User: The target is a bacterial DUF86 domain-containing protein.

Target sequence: MTEKGKKYLSDILMAIDLIENFIADTTDFDLYQKDLKTQSAVERQLVIIGEALNKLKQTESDLSIQNDKQIIGFRNRLVHAYDSIDNAIVWVIVKRHLLELKKEIRELSN

Starting minibinder: MSKKLTPEEKEERKTAKSLYNSIRKKYGLGENEELFDLALEFVQSKYVGALGEFLEKISKIIN

A model of the two together, with the target as the first chain:
């Protein structure tokens, strides 16, 4: 794995950790939906994750990441913010989906 | 025989209901069994990659 690839893996893990910290005290969706600062911070980190995943794929073309096409679609939707992202969709992503991504990225970092 | 939901399954359905209602409100939809099933599937998938598939499927309902 290239040094750039290792950096992108680290960037993804750091962004996930930041999201976890941002929502540590956000115990349910009703609180999240009213918390515009946390929403903005989380969305920023999701954009960073999507961009780093895209760059990782470009740099490490032989690296197999589960659901590569869906990950690119994820990043594109975050970048195309003409429509506001549904806060409930983001909530599901950060509360449930990022855990699996984190495991996969950690395994690649070994 | 009645089926008991685990605590995880109960939480998944609660989360899916919240997602379902949020989408219905955003797009002015009435009750929609297919949308709820898709929301539950998305919640249960546990992949970030499932988002693209989910959005593609619901676009056929909301358009």
């Amino acid at each position: 794995m290239t040094e750039k690839g290792k950096k992108y893996l680290s960037d993804i893990l750091m962004a996930i950790d930041l999201i976890e910290n941002f929502i540590a005290d956000t115990t349910d969706f009703d609180l999240y939906q009213k918390d515009l600062k946390t929403q903005s911070a989380v969305e920023r980190q999701l954009v960073i994750i999507g961009e780093a995943l895209n760059k990782l794929k470009q740099t490490e073309s032989d690296l197999s990441i589960q659901n590569d096409k869906q990950i690119i679609g994820f990043r594109n939707r975050l970048v195309h913010a003409y429509d506001s992202i549904d806060n409930a969709i983001v909530w599901v992503i950060v509360k449930r989906h990022l855990l699996e991504l984190k495991k996969e990225i950690r395994e690649l970092s070994n | 025989m009645s089926k008991k939901l685990t605590p995880e399954e109960k939480e998944e359905r609660k989360t899916a209901k919240s997602l379902y209602n949020s989408i219905r409100k955003k797009y002015g939809l009435g009750e929609n069994e297919e949308l709820f099933d898709l929301a539950l599937e998305f919640v249960q998938s546990k992949y970030v990659g499932a988002l693209g598939e989910f959005l593609e499927k619901i676009s056929k309902i909301i358009n």

Expert: All structures and binding outcomes here are computed predictions, with no experimental measurements behind them.

User: What does the first step, L19V+V43D, do to the binder?

Expert: Binder L19 rests against target A88 and V92, and binder V43 against target V92 and R96. The pair is predicted to diminish binding, so the starting design remains the current lead. The variant cannot be placed reliably on the target, leaving its contacts unknown. Shortening one hydrophobic side chain and charging another probably spoils the packing around target V92.

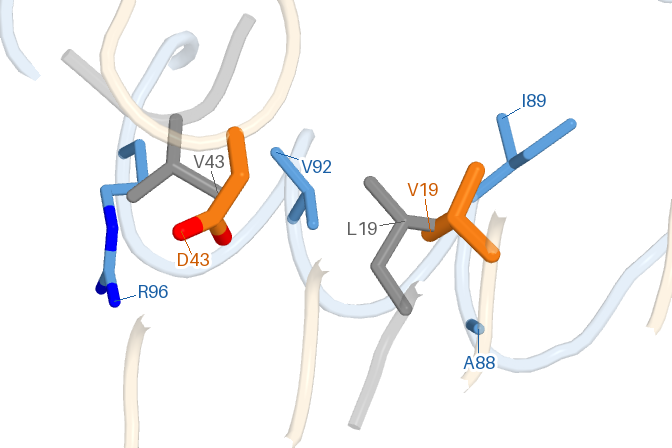
L19V+V43D is shown with old side chains in gray, new ones in orange, and target A88, I89, V92 and R96 in blue. Throughout, dashed lines are the polar contacts of just the one model drawn; a bond that most other predictions lack is treated as absent in the text.

User: How about S22K, in the first helix?

Expert: Binder S22 only grazes target A88. This variant ranks lower and is dropped. The lysine reaches target F29 and A88 and hydrogen-bonds to Q33, while binder V43 loses contact with target R96. These contacts do not clearly explain the decline.

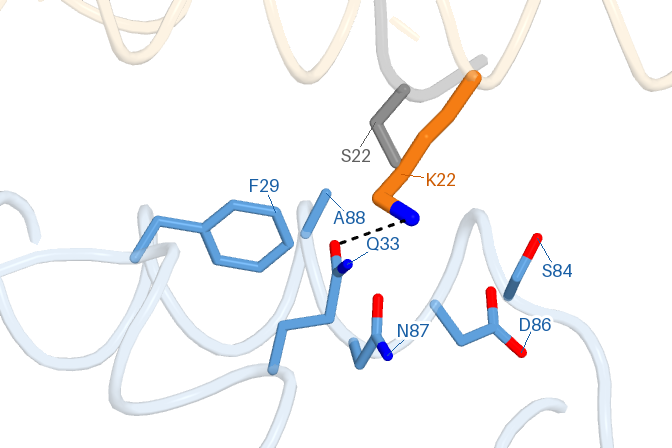
S22K is shown near target F29, Q33, D86 and A88.

User: And K46R, in the loop after the second helix?

Expert: Binder K46 lightly brushes target H97 and E100. Predicted affinity is essentially unchanged, and the lysine stays. The arginine lies near target R96, another positive charge, so it presumably finds little to gain there.

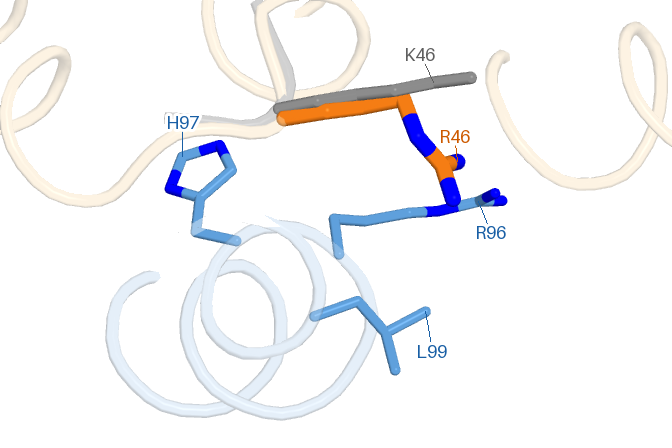
K46R appears beside target R96, H97 and L99.

User: What happens with V48I+L51A in the third helix?

Expert: Binder V48 has no consistent partner, while L51 lies against target F74 and I89. The pair ranks level with the current lead and is not kept. Binder I48 meets target I71, I93, H97 and L101, and binder A51 touches target F74 and I93. Added bulk at one position may offset lost bulk at the other.

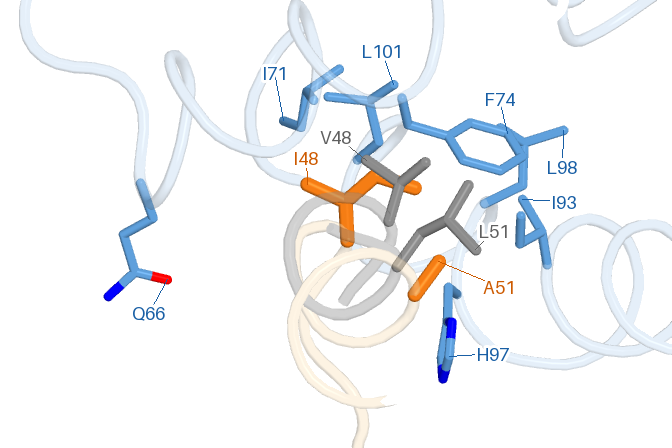
V48I+L51A is shown with target I71, F74, I93, H97 and L101.

User: What about S18M+Y47S?

Expert: Binder S18, in the first helix, scarcely reaches target A88. Binder Y47, in the loop, leans on target Q66 and hydrogen-bonds to it. The variant is predicted to bind far more tightly and becomes the current lead.

Binder M18 covers target F29 and A88, binder S47 hydrogen-bonds to target N67, and binder V48 now meets target H97. Methionine's long nonpolar chain plausibly suits that hydrophobic patch better than serine, but neither swap is tested alone.

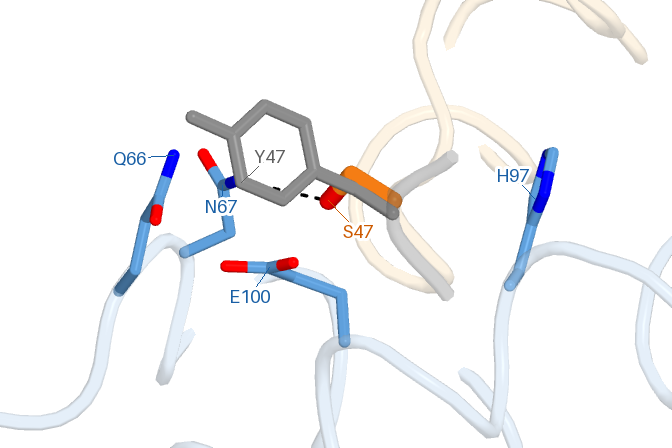
Y47S is shown near target Q66, N67, H97 and E100.

User: How does I58L fare?

Expert: Binder I58, in the third helix, makes no lasting contact with the target. The modelled interaction holds about steady, and I58 is retained. Leucine finds no regular partner either, which probably explains why the swap matters so little.

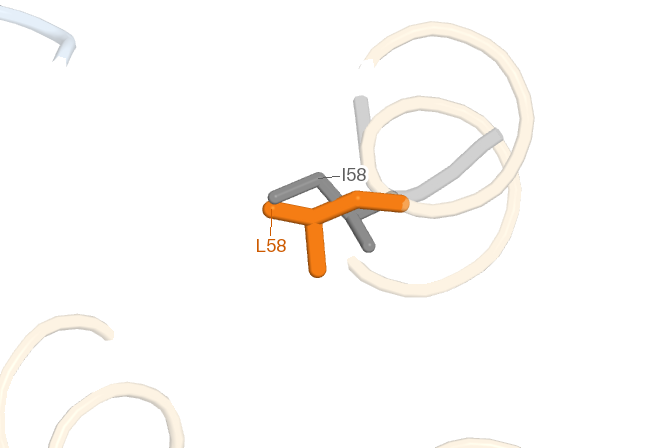
I58L is shown with no target residue near enough to draw.

User: And F42N, in the second helix?

Expert: Binder F42 sits against target I89, V92 and H97, with a backbone hydrogen bond to H97. Predicted affinity is much lower, so the swap is discarded. Asparagine hydrogen-bonds to target H97 but loses the ring's packing. A small polar amide seems a poor cover for this largely nonpolar surface.

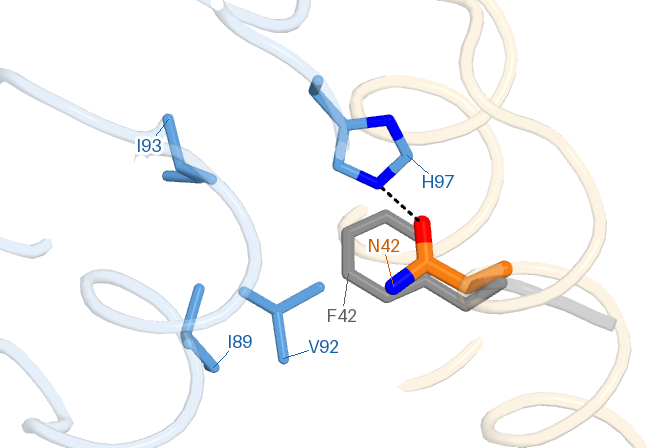
F42N faces target I89, V92, I93 and H97.

User: What if the swap is F42I?

Expert: It replaces the same ring lying on target I89, V92 and H97. This variant ranks far lower too, and F42 stays. Isoleucine preserves the backbone hydrogen bond but not the packing. Hydrophobicity alone appears insufficient, and the site probably needs the reach and flat face of the ring.

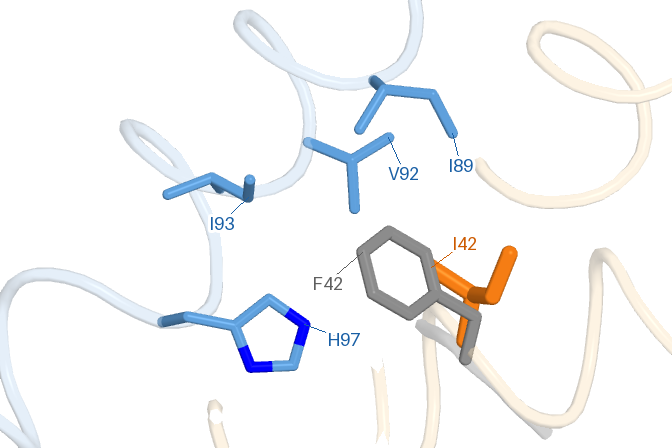
F42I is shown against target I89, V92, I93 and H97.

User: What does S22N do?

Expert: In the current lead, binder S22 hydrogen-bonds to target D86. The swap is predicted to boost binding and is carried forward. Asparagine settles against target F29 and A88 and hydrogen-bonds to Q33.

Lysine reaches those same partners yet ranks lower, so the contacts alone cannot be the explanation. A compact, neutral amide may fit better, although the neighboring binder M18 is absent from the lysine variant.

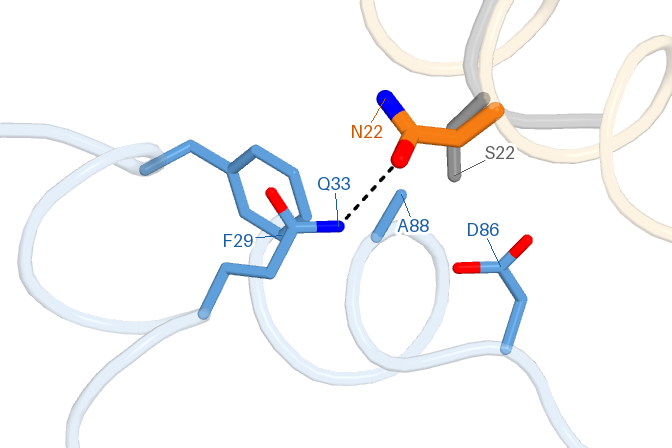
S22N appears among target F29, Q33, D86 and A88.

User: How does G49Y+L55M compare?

Expert: Both sit in the binder's third helix, where G49 skims target N67, Q70 and I71, and L55 rests on target R77. The modelled interaction gets stronger, making this the current lead.

Binder Y49 lies along target Q66, Q70 and I71 and hydrogen-bonds to E104. Binder M55 touches target R77 and I85, and binder K26 gains a salt bridge to target D86. Tyrosine may fill space that glycine leaves empty, and flexible methionine may extend the packing, but their contributions cannot be separated.

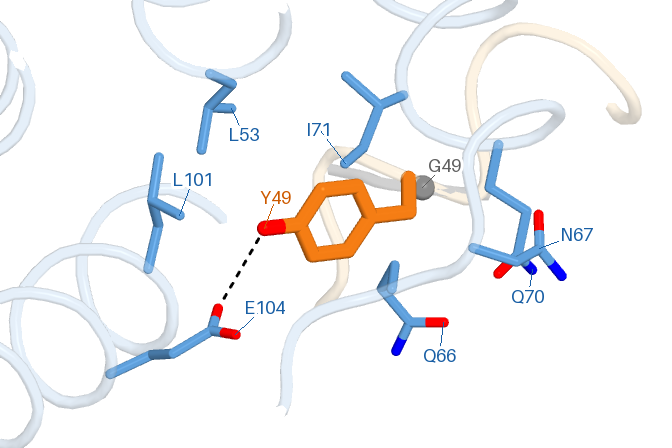
G49Y is shown with target Q66, Q70, I71 and E104.

User: And S47D, back in the loop?

Expert: Binder S47 now makes only glancing contact with target H97. The variant is predicted to bind more weakly, so serine stays. Aspartate hardly reaches target Q66 and H97, and the bonds from binder K26 to target D86 and binder Y49 to target E104 disappear. A negative charge may be unwelcome near the target helix bearing E100 and E104.

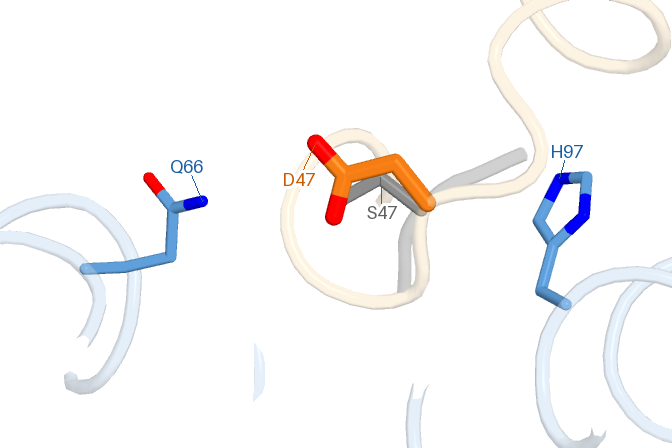
S47D is shown beside target Q66 and H97.

User: What comes of K26M+F42Q?

Expert: Binder K26, in the first helix, pairs with target D86, while binder F42 covers target I89, V92, I93 and H97. Together the swaps are predicted to diminish binding sharply, and neither is kept.

Methionine touches target D86 but cannot form a salt bridge. Glutamine retains only target H97, through packing and the backbone hydrogen bond. Given the single swaps at binder position 42, losing the ring could be enough, leaving the cost of K26M uncertain.

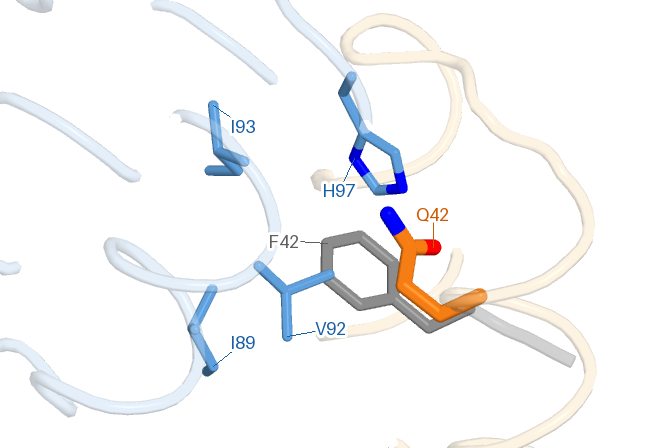
F42Q appears with target I89, V92, I93 and H97.

User: How about V48K+G52N?

Expert: Binder V48 nestles among target F74, H97 and L101, and binder G52, a helical turn along, just brushes target G73 and R77. This step ranks far lower, so the current lead stands.

Lysine contacts target Q66 instead, asparagine has no stable partner, and binder Y49 loses its packing against target Q66 and Q70. The mostly nonpolar site likely disfavors a charge, though a side chain at position 52 could also crowd the interface.

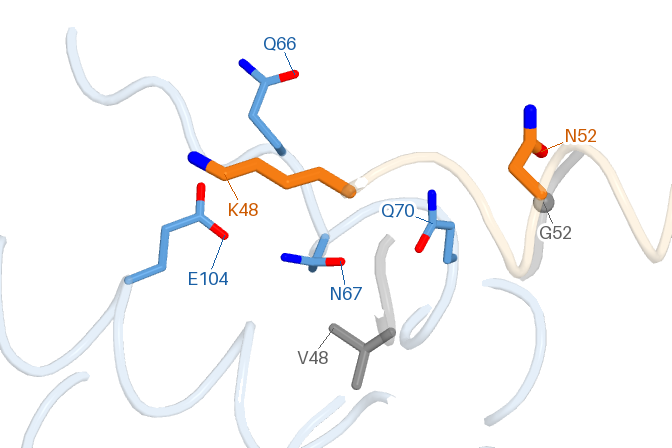
V48K+G52N is shown near target Q66, N67, Q70 and E104, with the old binder laid onto the new pose.

User: And K46L+F54Q?

Expert: Binder K46 lies near the like-charged target R96, and binder F54, in the third helix, presses on target I89. The modelled interaction gets much weaker, and the pair is set aside.

Leucine merely grazes target E100, glutamine holds no steady contact, and binder F42 and V48 stop packing against target H97. Losing the F54 ring may outweigh any relief of charge repulsion, but this step isolates neither swap.

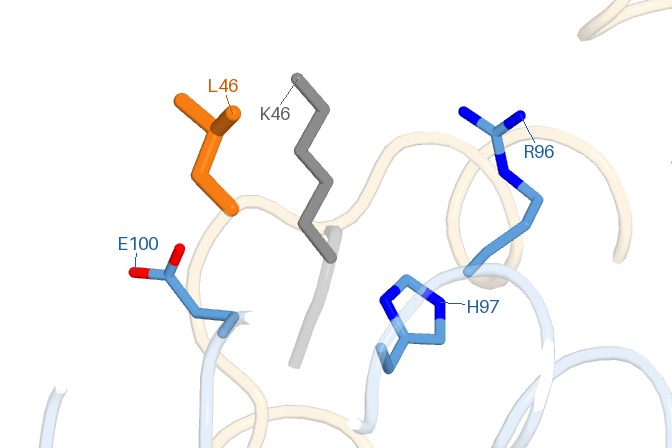
K46L is shown near target R96, H97 and E100.

User: What is the result of K26G+V48A?

Expert: Binder K26 forms the salt bridge to target D86, and binder V48 contacts target F74, H97 and L101. Predicted affinity is far lower, leaving the current lead in place.

The binder shifts on the target, with glycine faintly touching target Y82 and I85 and alanine meeting target Q66. Trimming both side chains probably removes anchors that hold the pose, and glycine may also loosen the first helix.

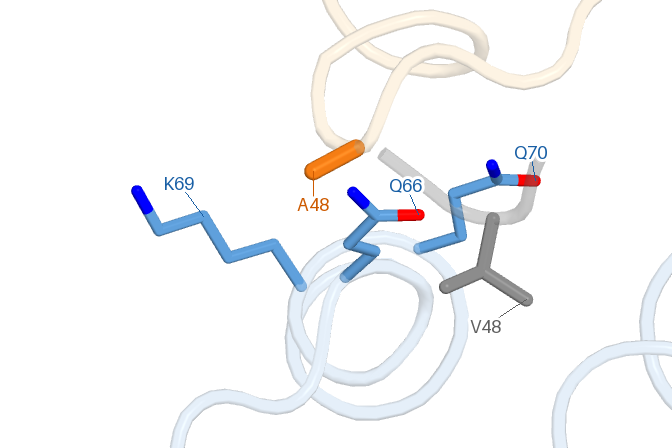
V48A appears near target Q66, K69 and Q70, with the old binder superimposed on the new pose.

User: How does F42S+S47Q do?

Expert: Binder F42 spans target I89, V92, I93 and H97, while binder S47 scarcely meets target H97. The variant is predicted to bind much more weakly and is not adopted.

Serine keeps just the backbone hydrogen bond to target H97, glutamine hydrogen-bonds to target Q66, and binder V48 leaves target F74 and L101. The new polar contact apparently cannot make up for the missing hydrophobic packing.

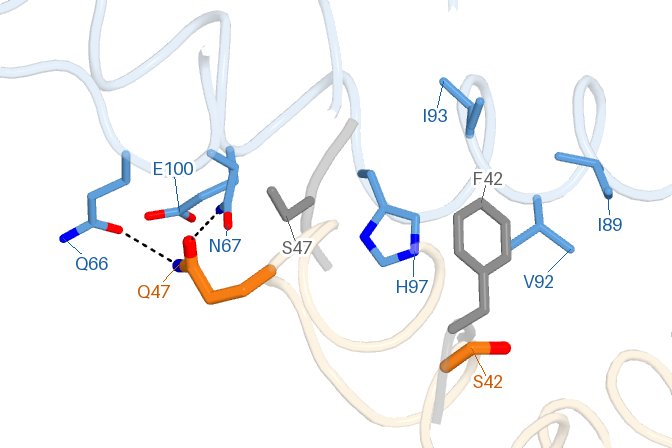
F42S+S47Q is shown with target Q66, I89, V92, I93 and H97.

User: Which design ranks highest overall?

Expert: The one carrying S18M+S22N+Y47S+G49Y+L55M. It is predicted to bind far more tightly than the start, with a confidently modelled interface.

Its sequence: MSKKLTPEEKEERKTAKMLYNNIRKKYGLGENEELFDLALEFVQSKSVYALGEFMEKISKIIN

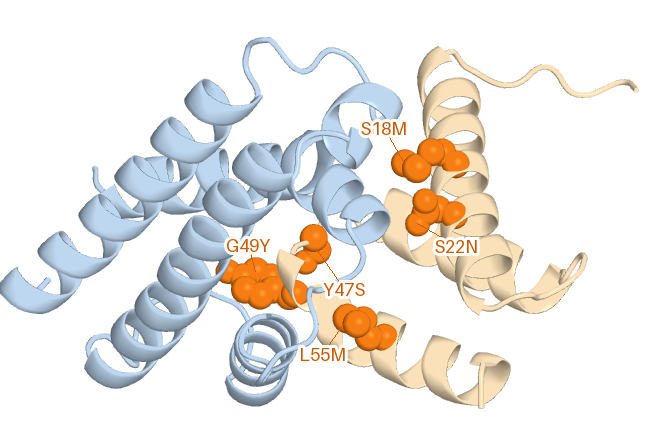
The whole complex shows the target in pale blue and the binder in pale orange, with side chains that differ from the start as orange spheres.

User: So what does this target want from a binder?

Expert: The predictions favor a hydrophobic center built around binder F42, whose ring covers target I89, V92, I93 and H97. That position has the clearest support, since both asparagine and isoleucine alone rank far lower. Around it, the models place nonpolar binder L19, V43, V48, L51 and F54, though the swaps there all come in pairs.

At the edges, they favor a neutral asparagine at binder position 22, beside target F29 and A88. Paired swaps also support binder M18 on target F29, binder Y49 reaching target I71 and E104, and binder M55 on target R77 and I85. A small, uncharged S47 in the binder's loop and a positive binder K26 opposite target D86 look worth keeping.

The predictions argue against replacing the binder's F42 ring or introducing lysine at 22 or aspartate at 47. Less directly, they disfavor charging binder V43 or V48, shrinking V48, and making F54 polar. A new hydrogen bond does not by itself mean higher predicted affinity, especially when nonpolar packing is lost.